User: A glutamate on a strand stands out among the many aromatic residues of this site on a Knr4/Smi1-like domain-containing protein from Bacilli.

The target is: MWREFVTSISNEHYFKEPATKYEIDQIQKDLNVELPEELAGLLNETNGVFDNWNCPLIWSASQIVKDNLFFRNFDDYKDIYMPFDNLFFFSEAGNGDLFCYAILKNGNIEKNDIYVWNHEDDSRTWVAASLKQFIEGWLTDKIGV

The starting minibinder is: SEEYKKLLRKLKIYFPSGPLEERGMTEEEAIEAMKKFEELKKNNPEFFKKKVSYRPVIKKLLEEIRQ

This is the structural model for those sequences.
Amino acid sequence: MWREFVTSISNEHYFKEPATKYEIDQIQKDLNVELPEELAGLLNETNGVFDNWNCPLIWSASQIVKDNLFFRNFDDYKDIYMPFDNLFFFSEAGNGDLFCYAILKNGNIEKNDIYVWNHEDDSRTWVAASLKQFIEGWLTDKIGV
Amino acid sequence: SEEYKKLLRKLKIYFPSGPLEERGMTEEEAIEAMKKFEELKKNNPEFFKKKVSYRPVIKKLLEEIRQ
Repeated sequence: MWREFVTSISNEHYFKEPATKYEIDQIQKDLNVELPEELAGLLNETNGVFDNWNCPLIWSASQIVKDNLFFRNFDDYKDIYMPFDNLFFFSEAGNGDLFCYAILKNGNIEKNDIYVWNHEDDSRTWVAASLKQFIEGWLTDKIGV
Repeated sequence: SEEYKKLLRKLKIYFPSGPLEERGMTEEEAIEAMKKFEELKKNNPEFFKKKVSYRPVIKKLLEEIRQ
């Protein structure tokens, strides 16, 4: 249970109503990808995970759609960053760096590995082996940027 | 200018769906806030560890400019 997992580590996060099937389907339709099982499971329990400053640890379904499309389509980034089409952003470090899954050439997310995109140098670096490991490591300060 | 465009690009990294599109703020207000933010970050490096979210700080600066 994702809500219980997060609250077992932190008392400074809050949750929302589950994402609807429509909202989850919109992610998959608009980004042309099937959600990884862990992220889909989390969104079925809560539409994002937020701290007391309303800063998302896990983005809502609407933010996932909106911001992934923004990064993929914003022309001003094309001169300074490699394309974002192979990244699926779902979380933020707060300093501009973003956490993501890798989208394979077949259009699928087939690995649970989590990466961080560094906004200052465009690096794409492995962070965790799974969403669960990422959340635990981030909230216990074992993972940083 | 190129410096102003760079600041706006940075703002969109922190707030991709944010203040310019959703709050009706002008580019001049956004540039002023980003200038204040960059100075605050420069002068307070230990406070601005990578795990500190920049979004609430920038949001507060934007609110102070708009009153």

How do they meet?

Model: That glutamate, target E92, forms a salt bridge with binder R55. The binder's first helix and the following loop lie against target F70, F71, F74, Y77 and Y81, while binder K51 reaches target W138 and D141. All structures and outcomes here are computed, not measured, and reflect how a prediction model rates each variant's interface. Each trial is compared with the reference, the best design so far.

User: What does S to Y at binder position 53 do?

Model: It is expected to reduce affinity sharply. The loop serine only grazes target C55 and G94. The tyrosine variant has no reliable pose, so contacts cannot explain the loss.

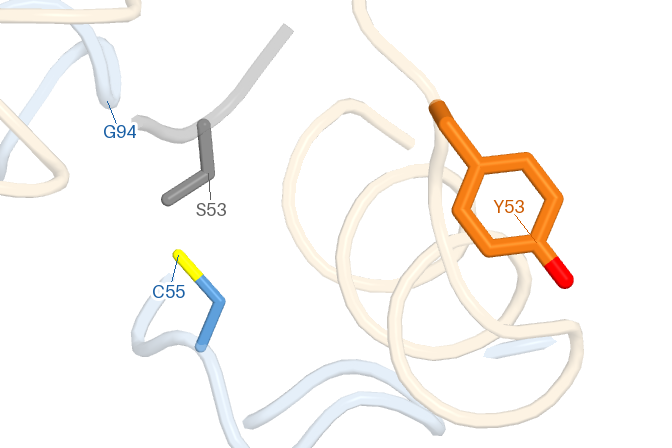
S to Y at 53, overlaid on the earlier pose, with the old side chain gray, the new one orange and target C55 and G94 blue. The close-ups each come from a single predicted structure, whose polar contacts are dashed; the discussion ignores those that don't recur across predictions.

User: And I to Y at position 13, with K to L at 51?

Model: The pair is predicted to be strongly deleterious, and its placement is uncertain. Binder I13 normally nestles against target Y77, Y81, G96 and H119. Binder K51 pairs with target D141 and hydrogen-bonds to the backbone of W138 and I143. Leucine cannot make those bonds, and tyrosine may be too bulky, so either could be responsible.

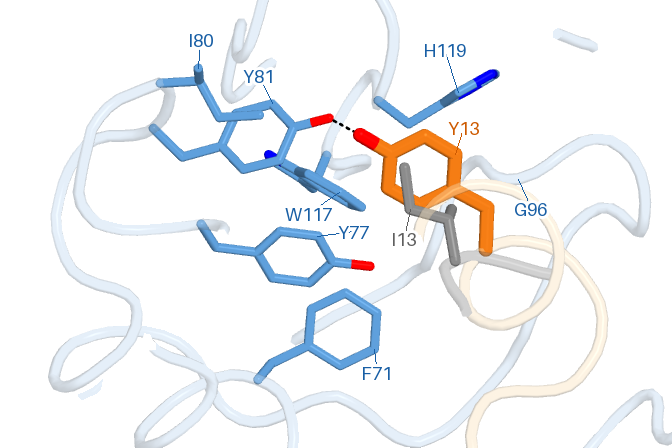
I to Y at 13, near target Y77, Y81 and H119.

User: What about K to N at position 50?

Model: This change is expected to reduce affinity. Neither loop residue keeps a steady contact with the target, so the effect may be indirect. Binder R9 loses its backbone hydrogen bond to target Y77 and binder K12 leaves target F74, although binder P56 gains packing against target W53.

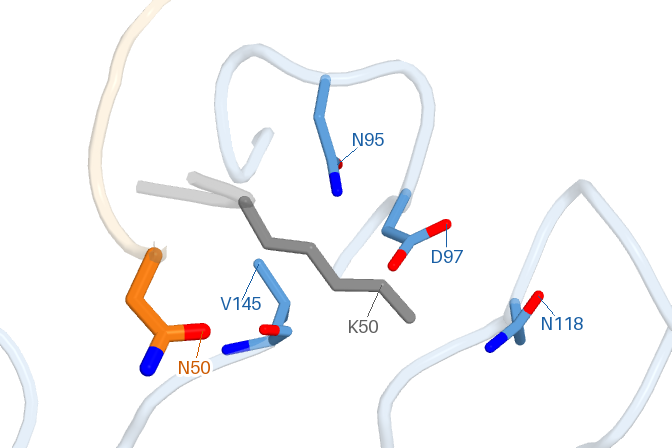
K to N at 50, with target N95, D97, N118 and V145.

User: E to D at position 22, plus K to Y at 51?

Model: The prediction is deleterious, with no dependable pose. In the reference, binder E22 and K51 form salt bridges with target K66 and D141, respectively. Shortening the acid and removing the positive charge could disturb either.

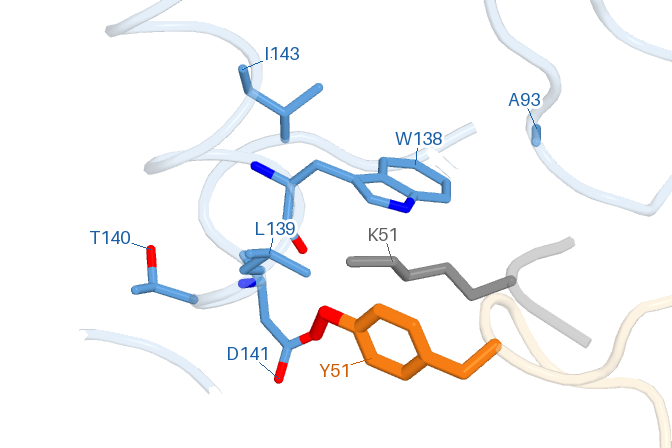
K to Y at 51, beside target W138, D141 and I143.

User: How does P to K at position 16 fare?

Model: It is expected to enhance affinity greatly, and becomes the reference. The loop proline rests on target D67, F70 and F71. Lysine lies along W59, D67 and F71 and forms a salt bridge with E92. It probably suits this spot because its hydrocarbon stem fits against aromatic rings while its charged tip reaches the acid. Binder S17 also gains packing against target F70 and a backbone hydrogen bond to D67.

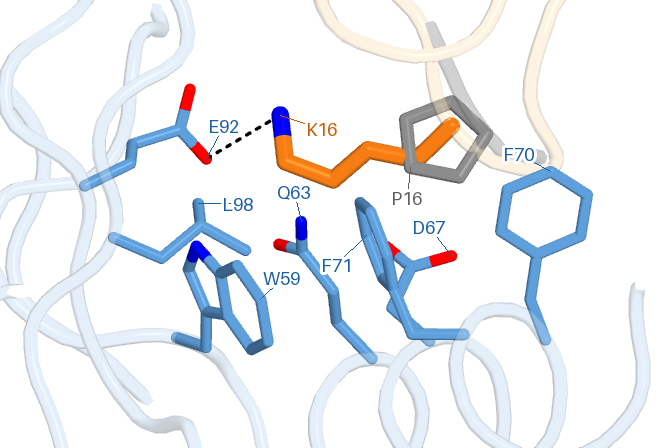
P to K at 16, among target W59, D67, F71 and E92.

User: E to A at position 21, with S to E at 53?

Model: A large drop in affinity is predicted, and the binder cannot be placed reliably. Binder E21 has no lasting target contact, while S53 sits against target C55. A glutamate there might be repelled by target D51, but the trial does not separate the changes.

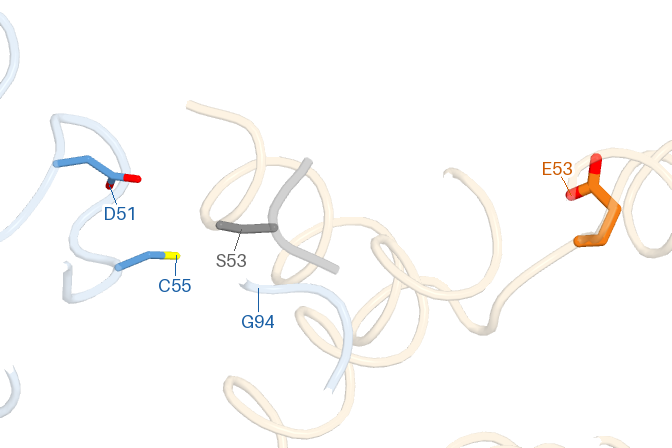
S to E at 53, overlaid on the earlier pose, with target D51, C55 and G94.

User: What about S to V at position 17 and S to Y at 53?

Model: Together they are predicted to be beneficial, and both carry forward. Binder V17 gives up serine's hydrogen bonds to target D67 and only brushes F70 and F74. Binder Y53 packs against target C55, A93 and G94 and hydrogen-bonds to the backbone of target P56. Binder K10 and K12 gain salt bridges to target E120 and D76. The same tyrosine fares badly alone in the starting design, so its effect seems to depend on binder K16, V17 or both.

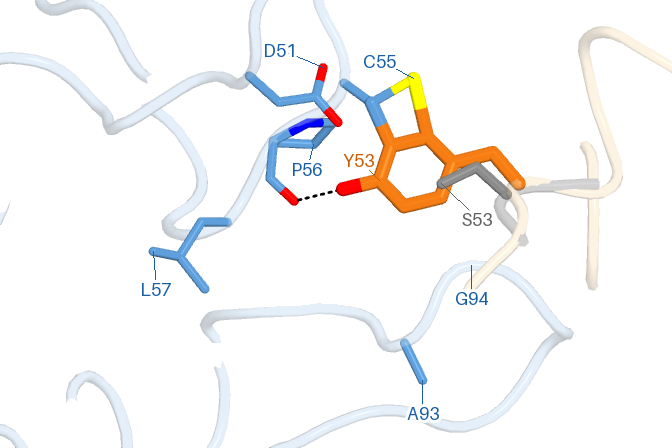
S to Y at 53, with target C55, P56, A93 and G94.

User: And K to L at position 16?

Model: Leucine is expected to reduce affinity severely. In this reference, binder K16 contacts target W59, F70 and F71 and bridges to both D67 and E92. Leucine retains only F71, suggesting that hydrophobicity cannot replace lysine's reach and charge.

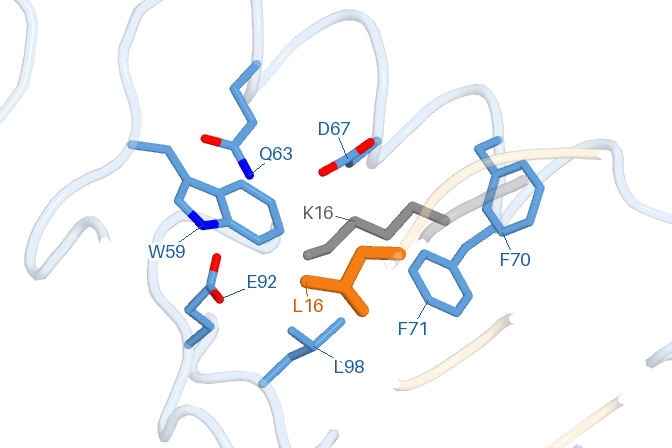
K to L at 16, among target W59, D67, F71 and E92.

User: K to A at position 10, with G to Q at 18?

Model: This is predicted to be highly deleterious, leaving no trustworthy pose. Alanine cannot keep binder K10's salt bridge to target E120. Binder G18 skims target F70 and F74, and a side chain there might strain the loop. Either could matter.

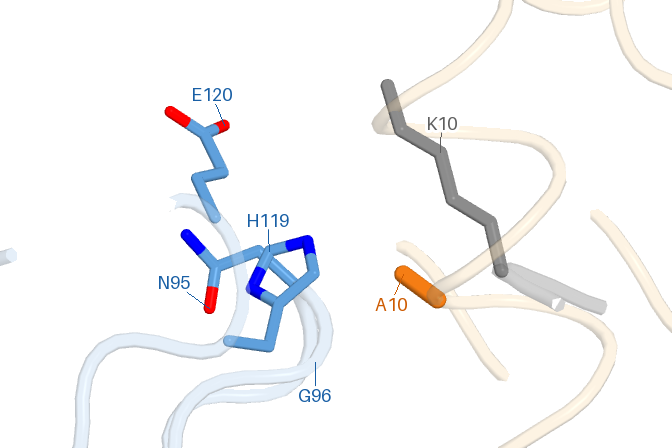
K to A at 10, near target H119 and E120.

User: How about R to I at position 23 and Y to H at 53?

Model: The combination is expected to enhance affinity and becomes the reference. Binder R23 lies near target K66, whereas isoleucine makes no stable contact, plausibly relieving repulsion between positive charges. Binder H53 stays against target C55 and G94 but lacks tyrosine's hydrogen bond and contact with A93. Neither change can be credited alone.

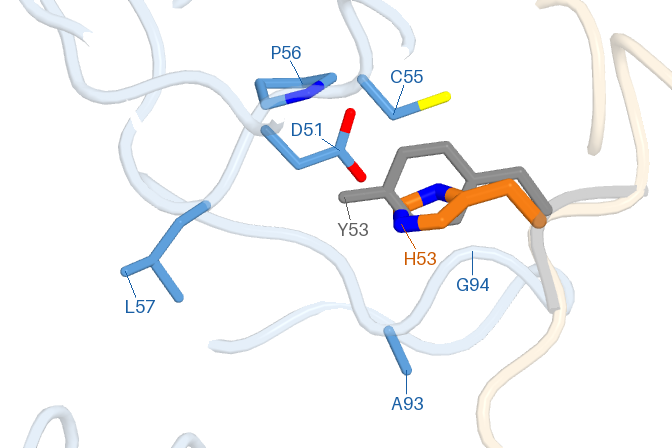
Y to H at 53, with target C55, P56, A93 and G94.

User: K to S at position 16, plus H to L at 53?

Model: Predicted affinity falls steeply. Binder S16 touches only target F70, losing the salt bridges to D67 and E92. Binder L53 lies against target W53 and C55 but leaves G94. Losing lysine is the likelier cause, given the earlier leucine at 16, though both changes may contribute.

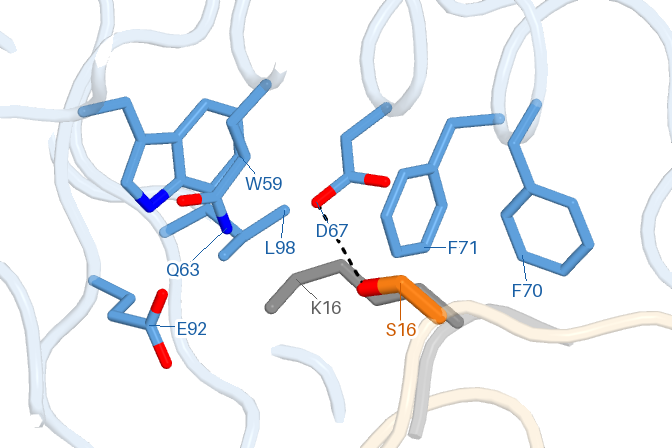
K to S at 16, among target D67, F70 and E92.

User: What of V to I at position 17 and K to Y at 51?

Model: They are predicted to be deleterious. Binder I17, like valine, only grazes target F70 and F74. Binder Y51 loses lysine's hold on target W138, D141 and I143, which probably outweighs a new hydrogen bond from binder H53 to target D51.

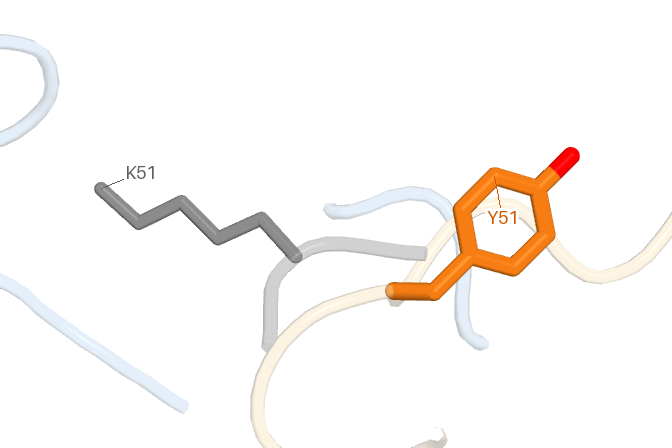
K to Y at 51, with the old binder overlaid on the new pose and no target residue close enough to draw.

User: I to L at position 13, with R to H at 55?

Model: These are expected to reduce affinity greatly, and no clear pose emerges. Leucine branches differently and may fit less well against target Y77, Y81 and H119. Histidine, shorter and mostly uncharged, is unlikely to preserve binder R55's salt bridge with target E92. Their separate effects are unknown.

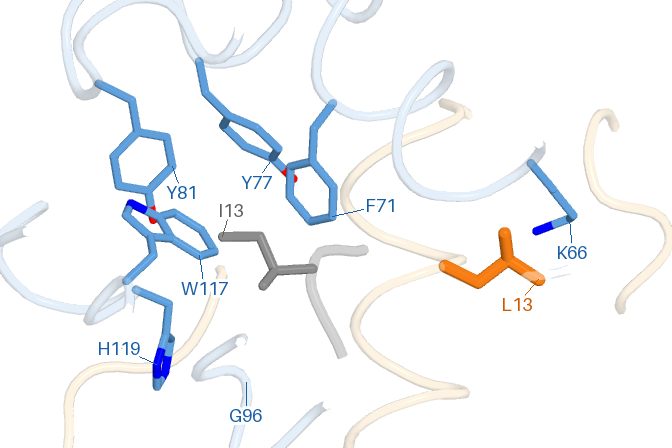
I to L at 13, overlaid on the earlier pose, near target Y77, Y81 and H119.

User: And R to K at position 9, with K to R at 16?

Model: The swap is predicted to be deleterious. Binder position 9 shifts from target I80 to D76 and Y77. Binder R16 keeps the salt bridges to target D67 and E92 but loses W59 and F70. Shape may therefore matter alongside charge, although the change at 9 could share the blame.

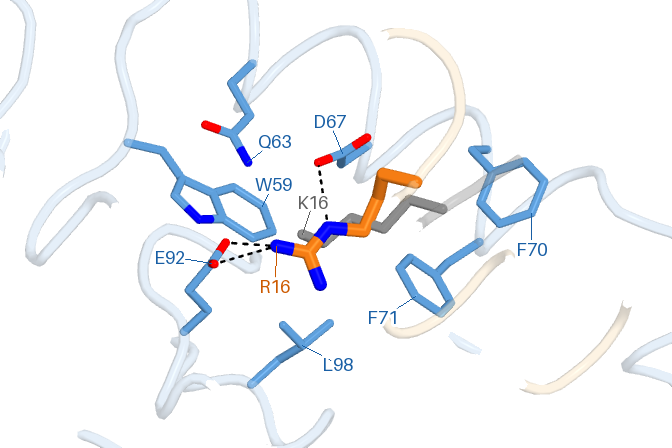
K to R at 16, among target W59, D67, F70 and E92.

User: K to G at position 12, plus H to Y at 53?

Model: The result is predicted to be about neutral, so the reference stays. Glycine drops binder K12's salt bridge to target D76, and binder K16 loses its bridge to target D67. Tyrosine regains the hydrogen bond to target P56's backbone, so gains and losses may cancel.

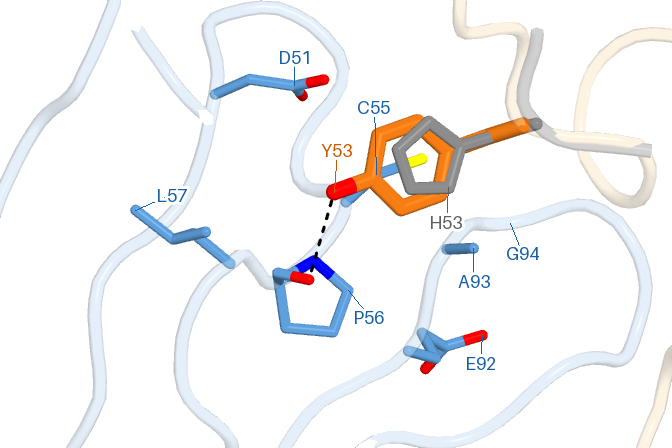
H to Y at 53, with target C55, P56 and G94.

User: What about G to E at position 18 and P to D at 19?

Model: They are expected to reduce affinity sharply. Binder E18 gains a salt bridge with target K66 and a hydrogen bond to S62, while binder D19, like proline, has no steady partner. However, binder K16 loses its packing against target F70 and F71 and its bridge to D67. Replacing glycine and proline may reshape the loop that positions this lysine.

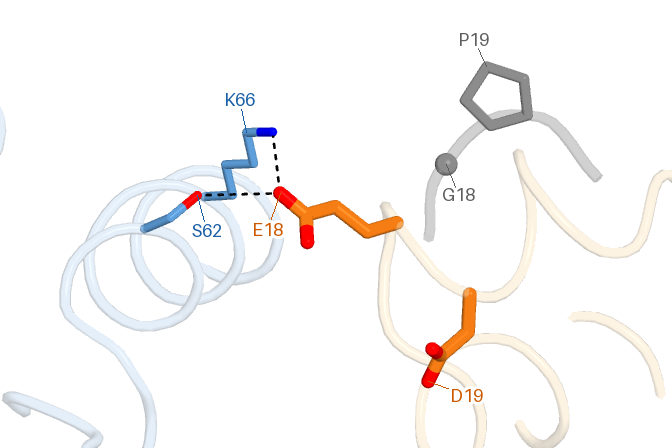
G to E at 18 and P to D at 19, with the old binder overlaid on the new pose, near target S62 and K66.

User: Which design is best overall?

Model: It carries P to K at 16, S to V at 17, R to I at 23 and S to H at 53. Its interface is modelled with confidence, and it is expected to bind far better than the start.

Its sequence is: SEEYKKLLRKLKIYFKVGPLEEIGMTEEEAIEAMKKFEELKKNNPEFFKKKVHYRPVIKKLLEEIRQ

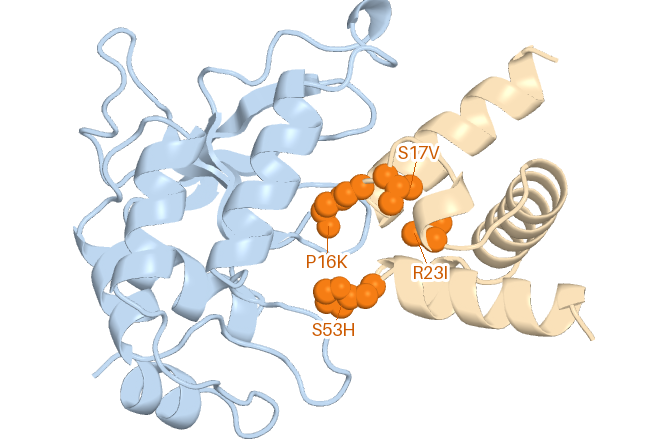
The whole final complex, with the target pale blue, the binder pale orange and side chains that differ from the start as orange spheres.

User: What does this target want from a binder?

Model: The predictions most clearly favor lysine at binder position 16, passing target W59, F70 and F71 to reach D67 and E92. From paired changes, and so less certainly, they favor isoleucine at 13 against target Y77, Y81 and H119, lysine at 51 for target D141 and the nearby backbone, and arginine at 55 for target E92. Binder Y14 and Y54 contact the target loop around N95 but are never varied. Position 53 accepts histidine or tyrosine in designs with binder K16 and V17, and an uncharged residue at 23 avoids a like charge beside target K66.

The predictions disfavor replacing binder K16, and probably also removing the charge at 51, placing an acid at 53 or giving up the glycine at 18. New contacts appear to be a poor trade when they pull K16 away from its aromatic partners.